Engineer: The target is a SnoaL-like domain-containing protein from the Terrabacteria group.

Target sequence: MVAEDQVRAIADYFRMWVARDFSRFDELFSPRCRYEECYGPIYEGAEELHRWIAHMLEVQRVTAWDIHDVVPAADGRSVTVTWTFAAAEQEAYVFDGCSLIHFDDEGRIDRVREFRADHERCFPQRRHGEVAA

Starting binder: MAGVSEETLRLLEEFIEKKPEFVEKVIEEAAEEGADPREVLNQHGYLLDFHKYRLLVFQNPEFRKAIIAYVAEKAEELRR

This is the structural model for those sequences.
Amino acid sequence: MVAEDQVRAIADYFRMWVARDFSRFDELFSPRCRYEECYGPIYEGAEELHRWIAHMLEVQRVTAWDIHDVVPAADGRSVTVTWTFAAAEQEAYVFDGCSLIHFDDEGRIDRVREFRADHERCFPQRRHGEVAA
Amino acid sequence: MAGVSEETLRLLEEFIEKKPEFVEKVIEEAAEEGADPREVLNQHGYLLDFHKYRLLVFQNPEFRKAIIAYVAEKAEELRR
């Protein structure tokens, strides 16, 4: 597999959420995919993933999922991406995150491990309101 | 509840007030024979319709411990 094709698949998957169009989901994902959601739930296989996606489409509107860093693994089987995710449910929210994404021999996503971080950053060593010197 | 901060107790009280149907359903299912309150919470928690509540239930260790303990206690009371 070519890393460019892998990155494109990840970007296509993220776009499915923003466009709310999952018609190509089963083309990108293995029917045996294990998906570890950053909140903690784990979904295994196409049926669980389809149920999760259907539910989230009812309660959440993703407004952006922007990829930042792209780090291919040396073995050519995985890509790690960092990103910012923005959505609305009862209110709008945003967070950063990282996904470790593994591809099977057919080039489909067969494992996703998501991690989140707060979007707001703090600089405990920087002095408020001051310009050095 | 032993080992739980006042802030976590306030968050739990607010959650119960804001999501009473969710809490009632989890308690009722946790009261069934052979049920594990932790597994019941997980099975319903991913369906919460608000991002902040999913974070509390899955990613805040103190809150998660507190709500599991609450559900277990109420489930035991319901069985009696």

Analyst: Every structure and binding outcome here is a prediction, with no experimental measurement behind it.

Engineer: Is the variant with H to F at binder position 51 and R to N at 54 worse at binding than the starting template?

Analyst: Yes, it is predicted to be far worse. The binder's H51 hydrogen-bonds to target Y39 and sits among the rings of Y39, Y93 and F95, while binder R54 forms a salt bridge with target E89. The variant has no reliable placement, but phenylalanine cannot make that hydrogen bond and asparagine has no charge, so either could be responsible.

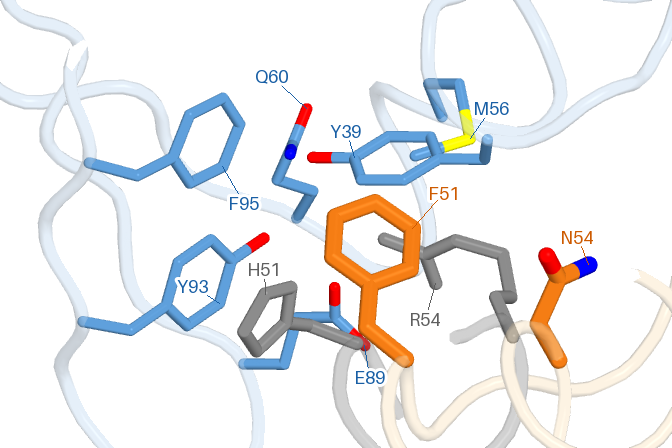
H to F at 51 and R to N at 54, with old side chains gray, new ones orange, and target residues including Y39, E89 and F95 blue. Here and below, any dashes link polar atoms that lie close in one sampled model; the text follows the consensus of the predictions, so the two can differ.

Engineer: With D to R at position 49 and R to Y at 54, does binding match, exceed or fall short of the template's?

Analyst: It falls far short in the prediction. The binder's loop residue D49 rests against target V59, and R54, in helix 4, lies against target Y39. The new contacts are uncertain. Tyrosine cannot form a salt bridge with target E89, and an arginine at 49 apparently does not compensate.

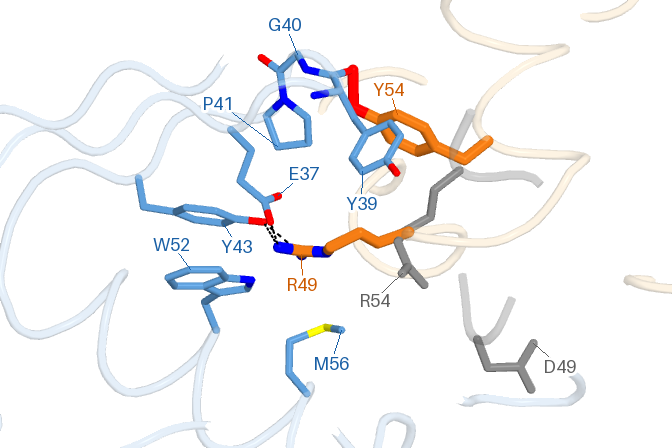
R to Y at 54 and D to R at 49, with target residues including Y39, P41 and W52.

Engineer: Is binding diminished with L to S at position 48 and F to T at 50?

Analyst: Yes, predicted binding is greatly diminished. In the binder's loop, L48 only grazes target H55, while F50 lies against target Q90 and E91 and bonds through its backbone to E89. Smaller polar residues might change the loop's shape, but there is no dependable model of the complex to show it.

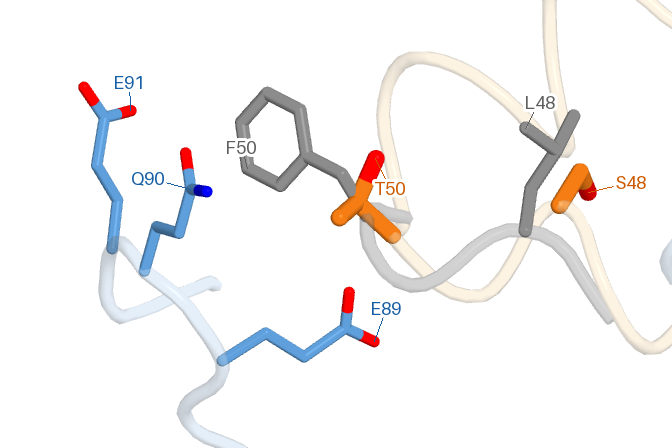
F to T at 50 and L to S at 48, with target Q90, E89 and E91.

Engineer: True or false: L to H at position 47 with H to I at 51 would cost the binder some binding.

Analyst: True, a large loss is predicted. Binder L47, in helix 3, meets target H55 through packing and a backbone hydrogen bond. Where the new residues settle is unclear. Isoleucine at 51 lacks both the ring and the polar atoms that seem to suit target Y39, though position 47 could contribute too.

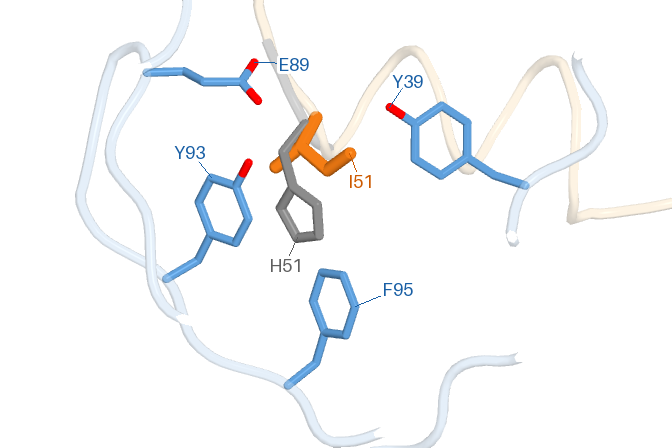
H to I at 51, with target Y39, E89, Y93 and F95.

Engineer: Real talk, is Y to L at position 46 with L to E at 55 bad news for binding?

Analyst: Yes, modelled binding suffers badly, and no clear bound arrangement emerges. Binder Y46 covers target P41 and Y43, and binder L55 touches target Y39 and R116. Leucine offers less surface than tyrosine, and glutamate, although it could pair with an arginine, may be a poor neighbor for the target's Y39 ring.

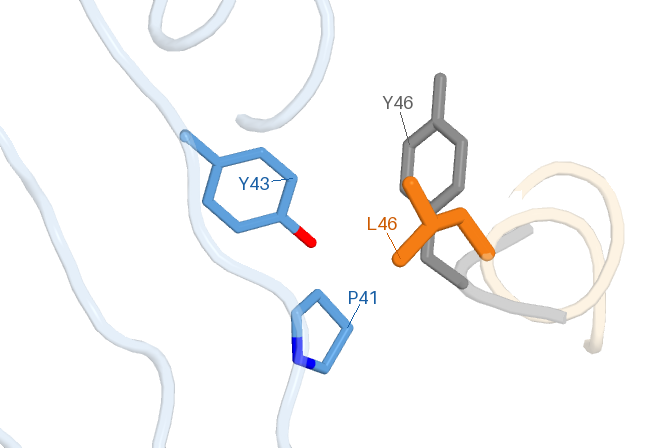
Y to L at 46, overlaid on the earlier design's pose, with target P41 and Y43.

Engineer: Is the variant with L to K at position 47 and F to N at 50 worse than the template?

Analyst: No, it is predicted to bind better and becomes the template. Binder K47 keeps the packing and backbone hydrogen bond with target H55. Binder N50 keeps the backbone bond to target E89 but gives up phenylalanine's contact with Q90 and E91. That packing seems dispensable here, but the contacts do not explain the gain, and neither replacement can take sole credit.

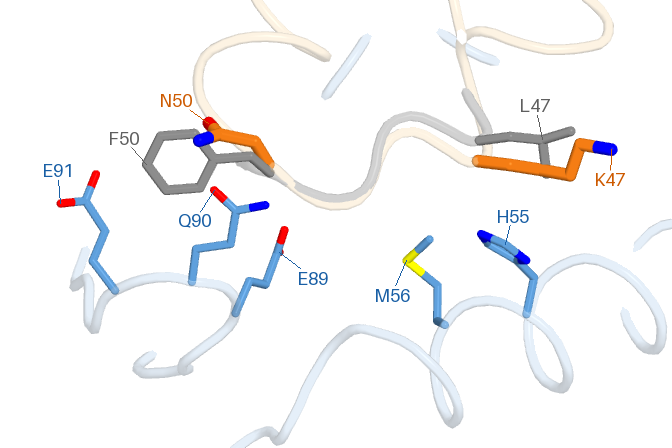
F to N at 50 and L to K at 47, with target H55, M56, E89, Q90 and E91.

Engineer: Determine whether Y to W at position 46 with N to S at 50 retains, exceeds or falls short of this template's binding.

Analyst: It exceeds it in the prediction, so the template now carries W46, K47 and S50. Tyrosine at 46 touches target P41, Y43 and W52; the larger tryptophan keeps these and reaches R51 and H55 on the target's helix. Binder S50 preserves the backbone bond to target E89, and binder H51 regains contact with target F95. Broader aromatic packing plausibly helps, though serine may share the credit.

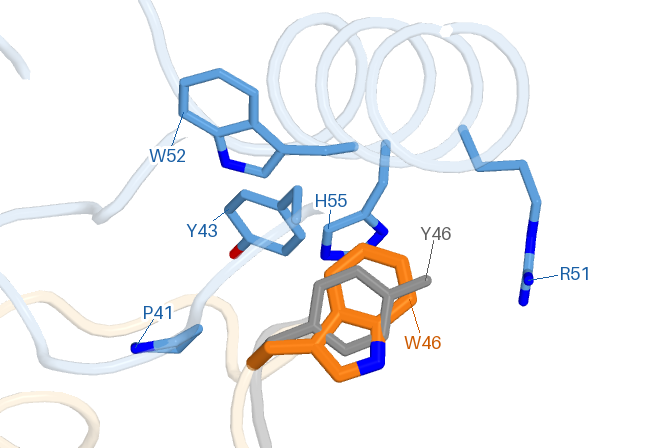
Y to W at 46, with target P41, Y43, R51, W52 and H55.

Engineer: Is binding diminished with D to R at position 49 and F to D at 58?

Analyst: Yes, computed binding drops sharply, leaving no trustworthy placement. Binder F58, in helix 4, rests on target P41, a nonpolar contact that aspartate is ill suited to keep. Reversing the charge beside target V59 may also hurt.

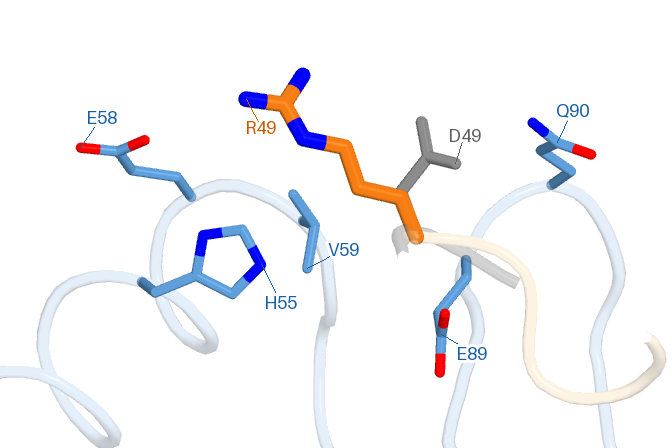
D to R at 49, overlaid on the earlier design's pose, with target residues including E58, V59 and E89.

Engineer: True or false: L to F at position 55 with F to L at 58 would cost some binding.

Analyst: True, and the predicted loss is large. Binder F55 keeps target Y39 and R116 and adds C38, while binder L58 keeps target P41 and adds Y39. Elsewhere, binder W46 loses target R51, and binder Q59 moves its hydrogen bond from the backbone of target Y39 to that of C38. The swap may shift the helix, but the contacts do not readily explain so large a drop.

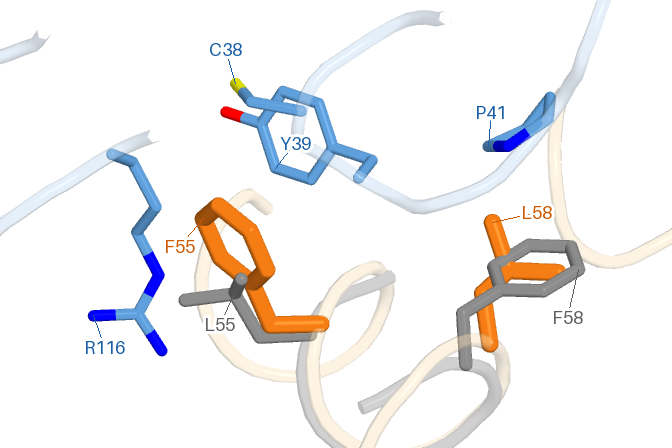
L to F at 55 and F to L at 58, with target C38, Y39, P41 and R116.

Engineer: Is R to G at position 54 with L to Y at 55 bad news for binding?

Analyst: Yes, binding is expected to suffer severely. The template's R54 lies against target Y39, hydrogen-bonds to it and pairs with E89. Glycine removes that side chain and tends to loosen helices, while tyrosine may crowd target Y39 and R116. Both are inferences, since the variant's position is unresolved.

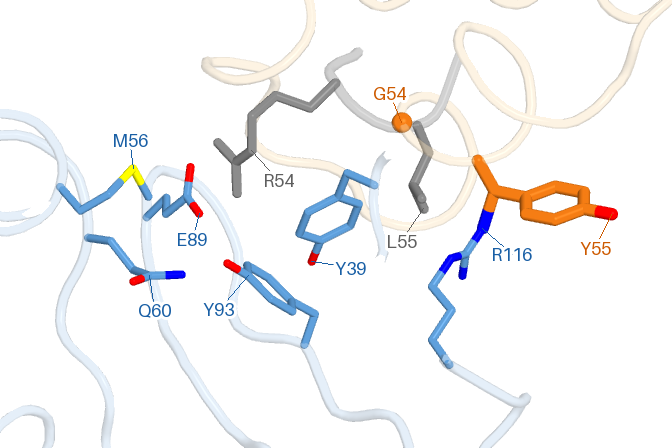
R to G at 54 and L to Y at 55, with target residues including Y39, E89 and R116.

Engineer: Is the variant with R to L at position 54 and L to K at 55 worse than the template?

Analyst: Yes, far worse by prediction, with no reliable new contacts. Leucine suits a helix but cannot reproduce arginine's polar bonds to target Y39 and E89. Lysine puts a positive charge near target R116, where it may be repelled.

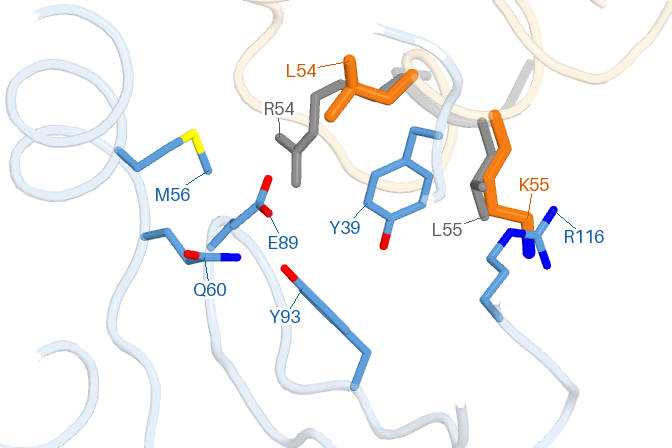
R to L at 54 and L to K at 55, with target residues including Y39, E89 and R116.

Engineer: Does L to T at position 48 with R to E at 54 retain, exceed or fall short of the template's binding?

Analyst: It is computed to fall far short. Binder L48 only brushes target E89 in this template, whereas binder R54 pairs with it. The variant cannot be placed with confidence, but glutamate would plausibly turn that attraction into repulsion.

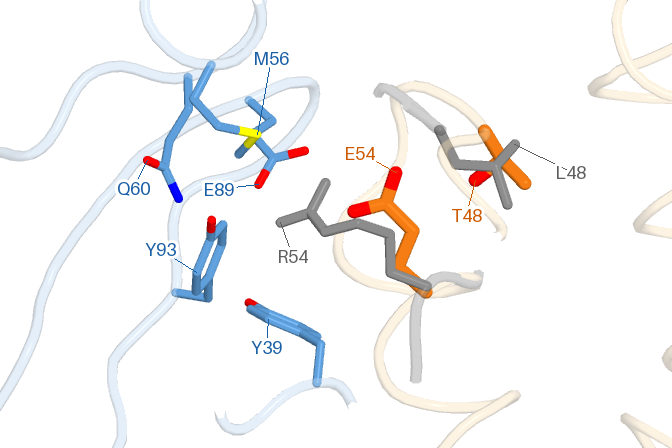
R to E at 54 and L to T at 48, overlaid on the earlier design's pose, with target residues including Y39 and E89.

Engineer: Is binding diminished with K to Q at position 47 and D to L at 49?

Analyst: Yes, predicted binding is much diminished, and the bound arrangement is uncertain. The old contacts offer little explanation: glutamine could in principle keep the backbone bond to target H55, and leucine looks compatible with target V59. Aspartate might help shape the binder's loop, but that is conjecture.

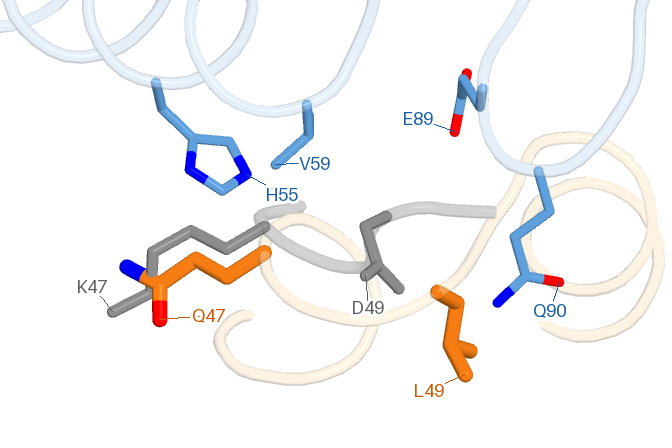
K to Q at 47 and D to L at 49, with target H55, V59, E89 and Q90.

Engineer: True or false: R to K at position 54 with Q to E at 59 would cost some binding.

Analyst: True, much of the modelled binding is lost. Binder K54 still touches target Y39 but loses the hydrogen bond to it and the salt bridge to E89. Binder E59 stays against target Y39 and gains a salt bridge with R116, but no longer bonds to the Y39 backbone. This suggests that arginine's reach and glutamine's hydrogen-bond donor may matter more than charge alone, though their effects are not separated.

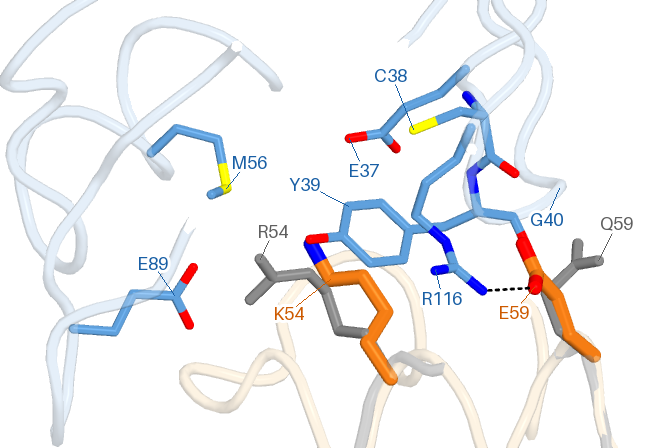
R to K at 54 and Q to E at 59, with target residues including Y39, E89 and R116.

Engineer: Real talk, is D to L at position 49 with L to P at 55 bad news?

Analyst: Yes, predicted binding suffers heavily, with no convincing complex. Proline lacks the backbone hydrogen that a helix relies on, so it may distort binder helix 4 where L55 meets target Y39 and R116. Losing the aspartate beside target V59 could add to the damage.

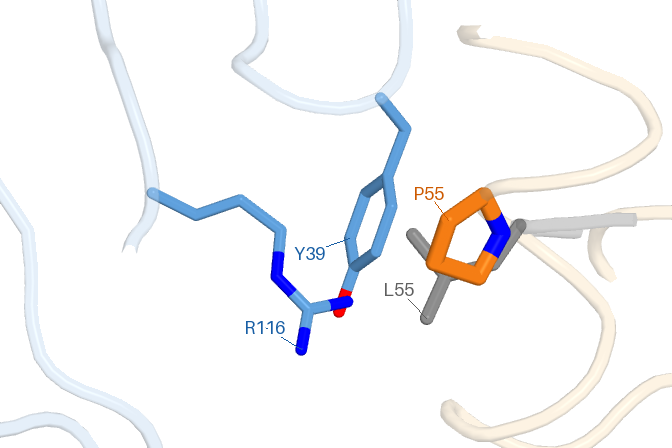
L to P at 55, with target Y39 and R116.

Engineer: Is the variant with D to S at position 49 and H to N at 51 worse than the template?

Analyst: Yes, it is predicted to be much worse. Binder S49 still touches target V59. Binder N51 keeps the hydrogen bond to target Y39 and contact with Y39 and Y93, but loses F95 and the backbone bond to E89. Binder W46 also slips off target R51. Histidine's ring may fill this aromatic site in a way a small amide cannot, although serine may contribute to the loss.

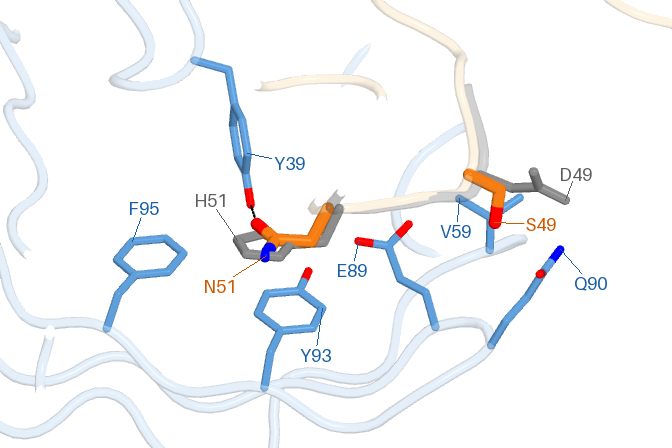
H to N at 51 and D to S at 49, with target residues including Y39, V59, Y93 and F95.

Engineer: Determine whether D to I at position 49 with L to M at 55 retains, exceeds or falls short of the template's binding.

Analyst: It falls far short in the model, which gives no secure placement. Isoleucine beside target V59 and methionine against target Y39 and R116 both look chemically reasonable, so the old contacts leave this unexplained.

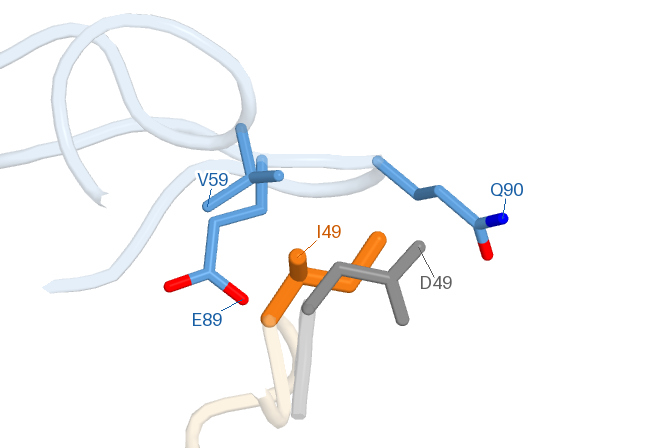
D to I at 49, with target V59, E89 and Q90.

Engineer: Is binding diminished with W to Y at position 46 and R to V at 54?

Analyst: Yes, a steep decline is predicted, and the new contacts are unresolved. Tyrosine probably gives up tryptophan's reach to target R51 and H55, but earlier templates accommodate it. Suspicion therefore leans toward valine, which cannot make arginine's bonds to target Y39 and E89.

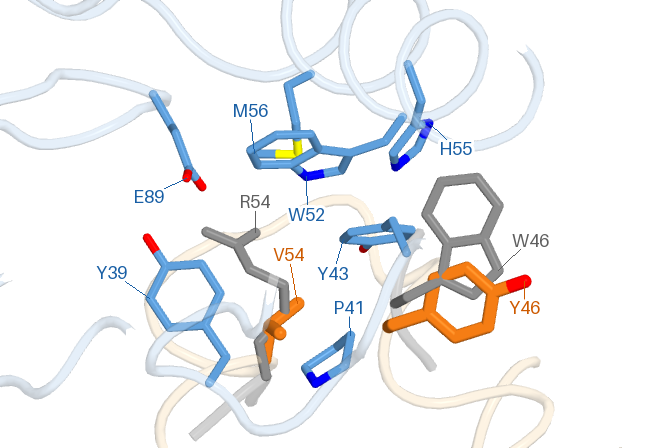
W to Y at 46 and R to V at 54, with target residues including Y39, P41, H55 and E89.

Engineer: Which design is best overall?

Analyst: The template with Y to W at position 46, L to K at 47 and F to S at 50. It is predicted to bind better than the start, with a confidently modelled interface.

Final binder: MAGVSEETLRLLEEFIEKKPEFVEKVIEEAAEEGADPREVLNQHGWKLDSHKYRLLVFQNPEFRKAIIAYVAEKAEELRR

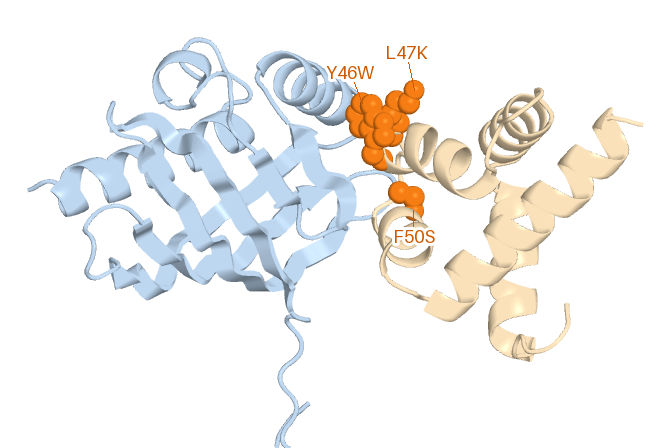
The whole final complex, with the target pale blue, the binder pale orange and the side chains changed from the start as orange spheres.

Engineer: What does this target want from a binder?

Analyst: The predictions favor a helix built around target Y39. On the binder, that means histidine at 51 for the aromatic site, arginine at 54 to link target Y39 and E89, leucine at 55, phenylalanine at 58 against target P41, and glutamine at 59 to bond to the target's backbone. Ahead of that helix, they favor a broad aromatic at 46 spanning target P41, Y43, R51, W52 and H55, and keeping aspartate at 49. Binder positions 47 and 50 hydrogen-bond through their backbones and accept polar side chains, here lysine and serine.

Every variant replacing binder D49, H51, R54, L55 or F58 is predicted to bind far worse, though paired replacements leave individual blame uncertain. The predictions argue against stripping the polar bonds to target Y39 and E89, putting charges on the nonpolar contacts, or placing glycine or proline in helix 4, where even variants with conservative replacements fare poorly.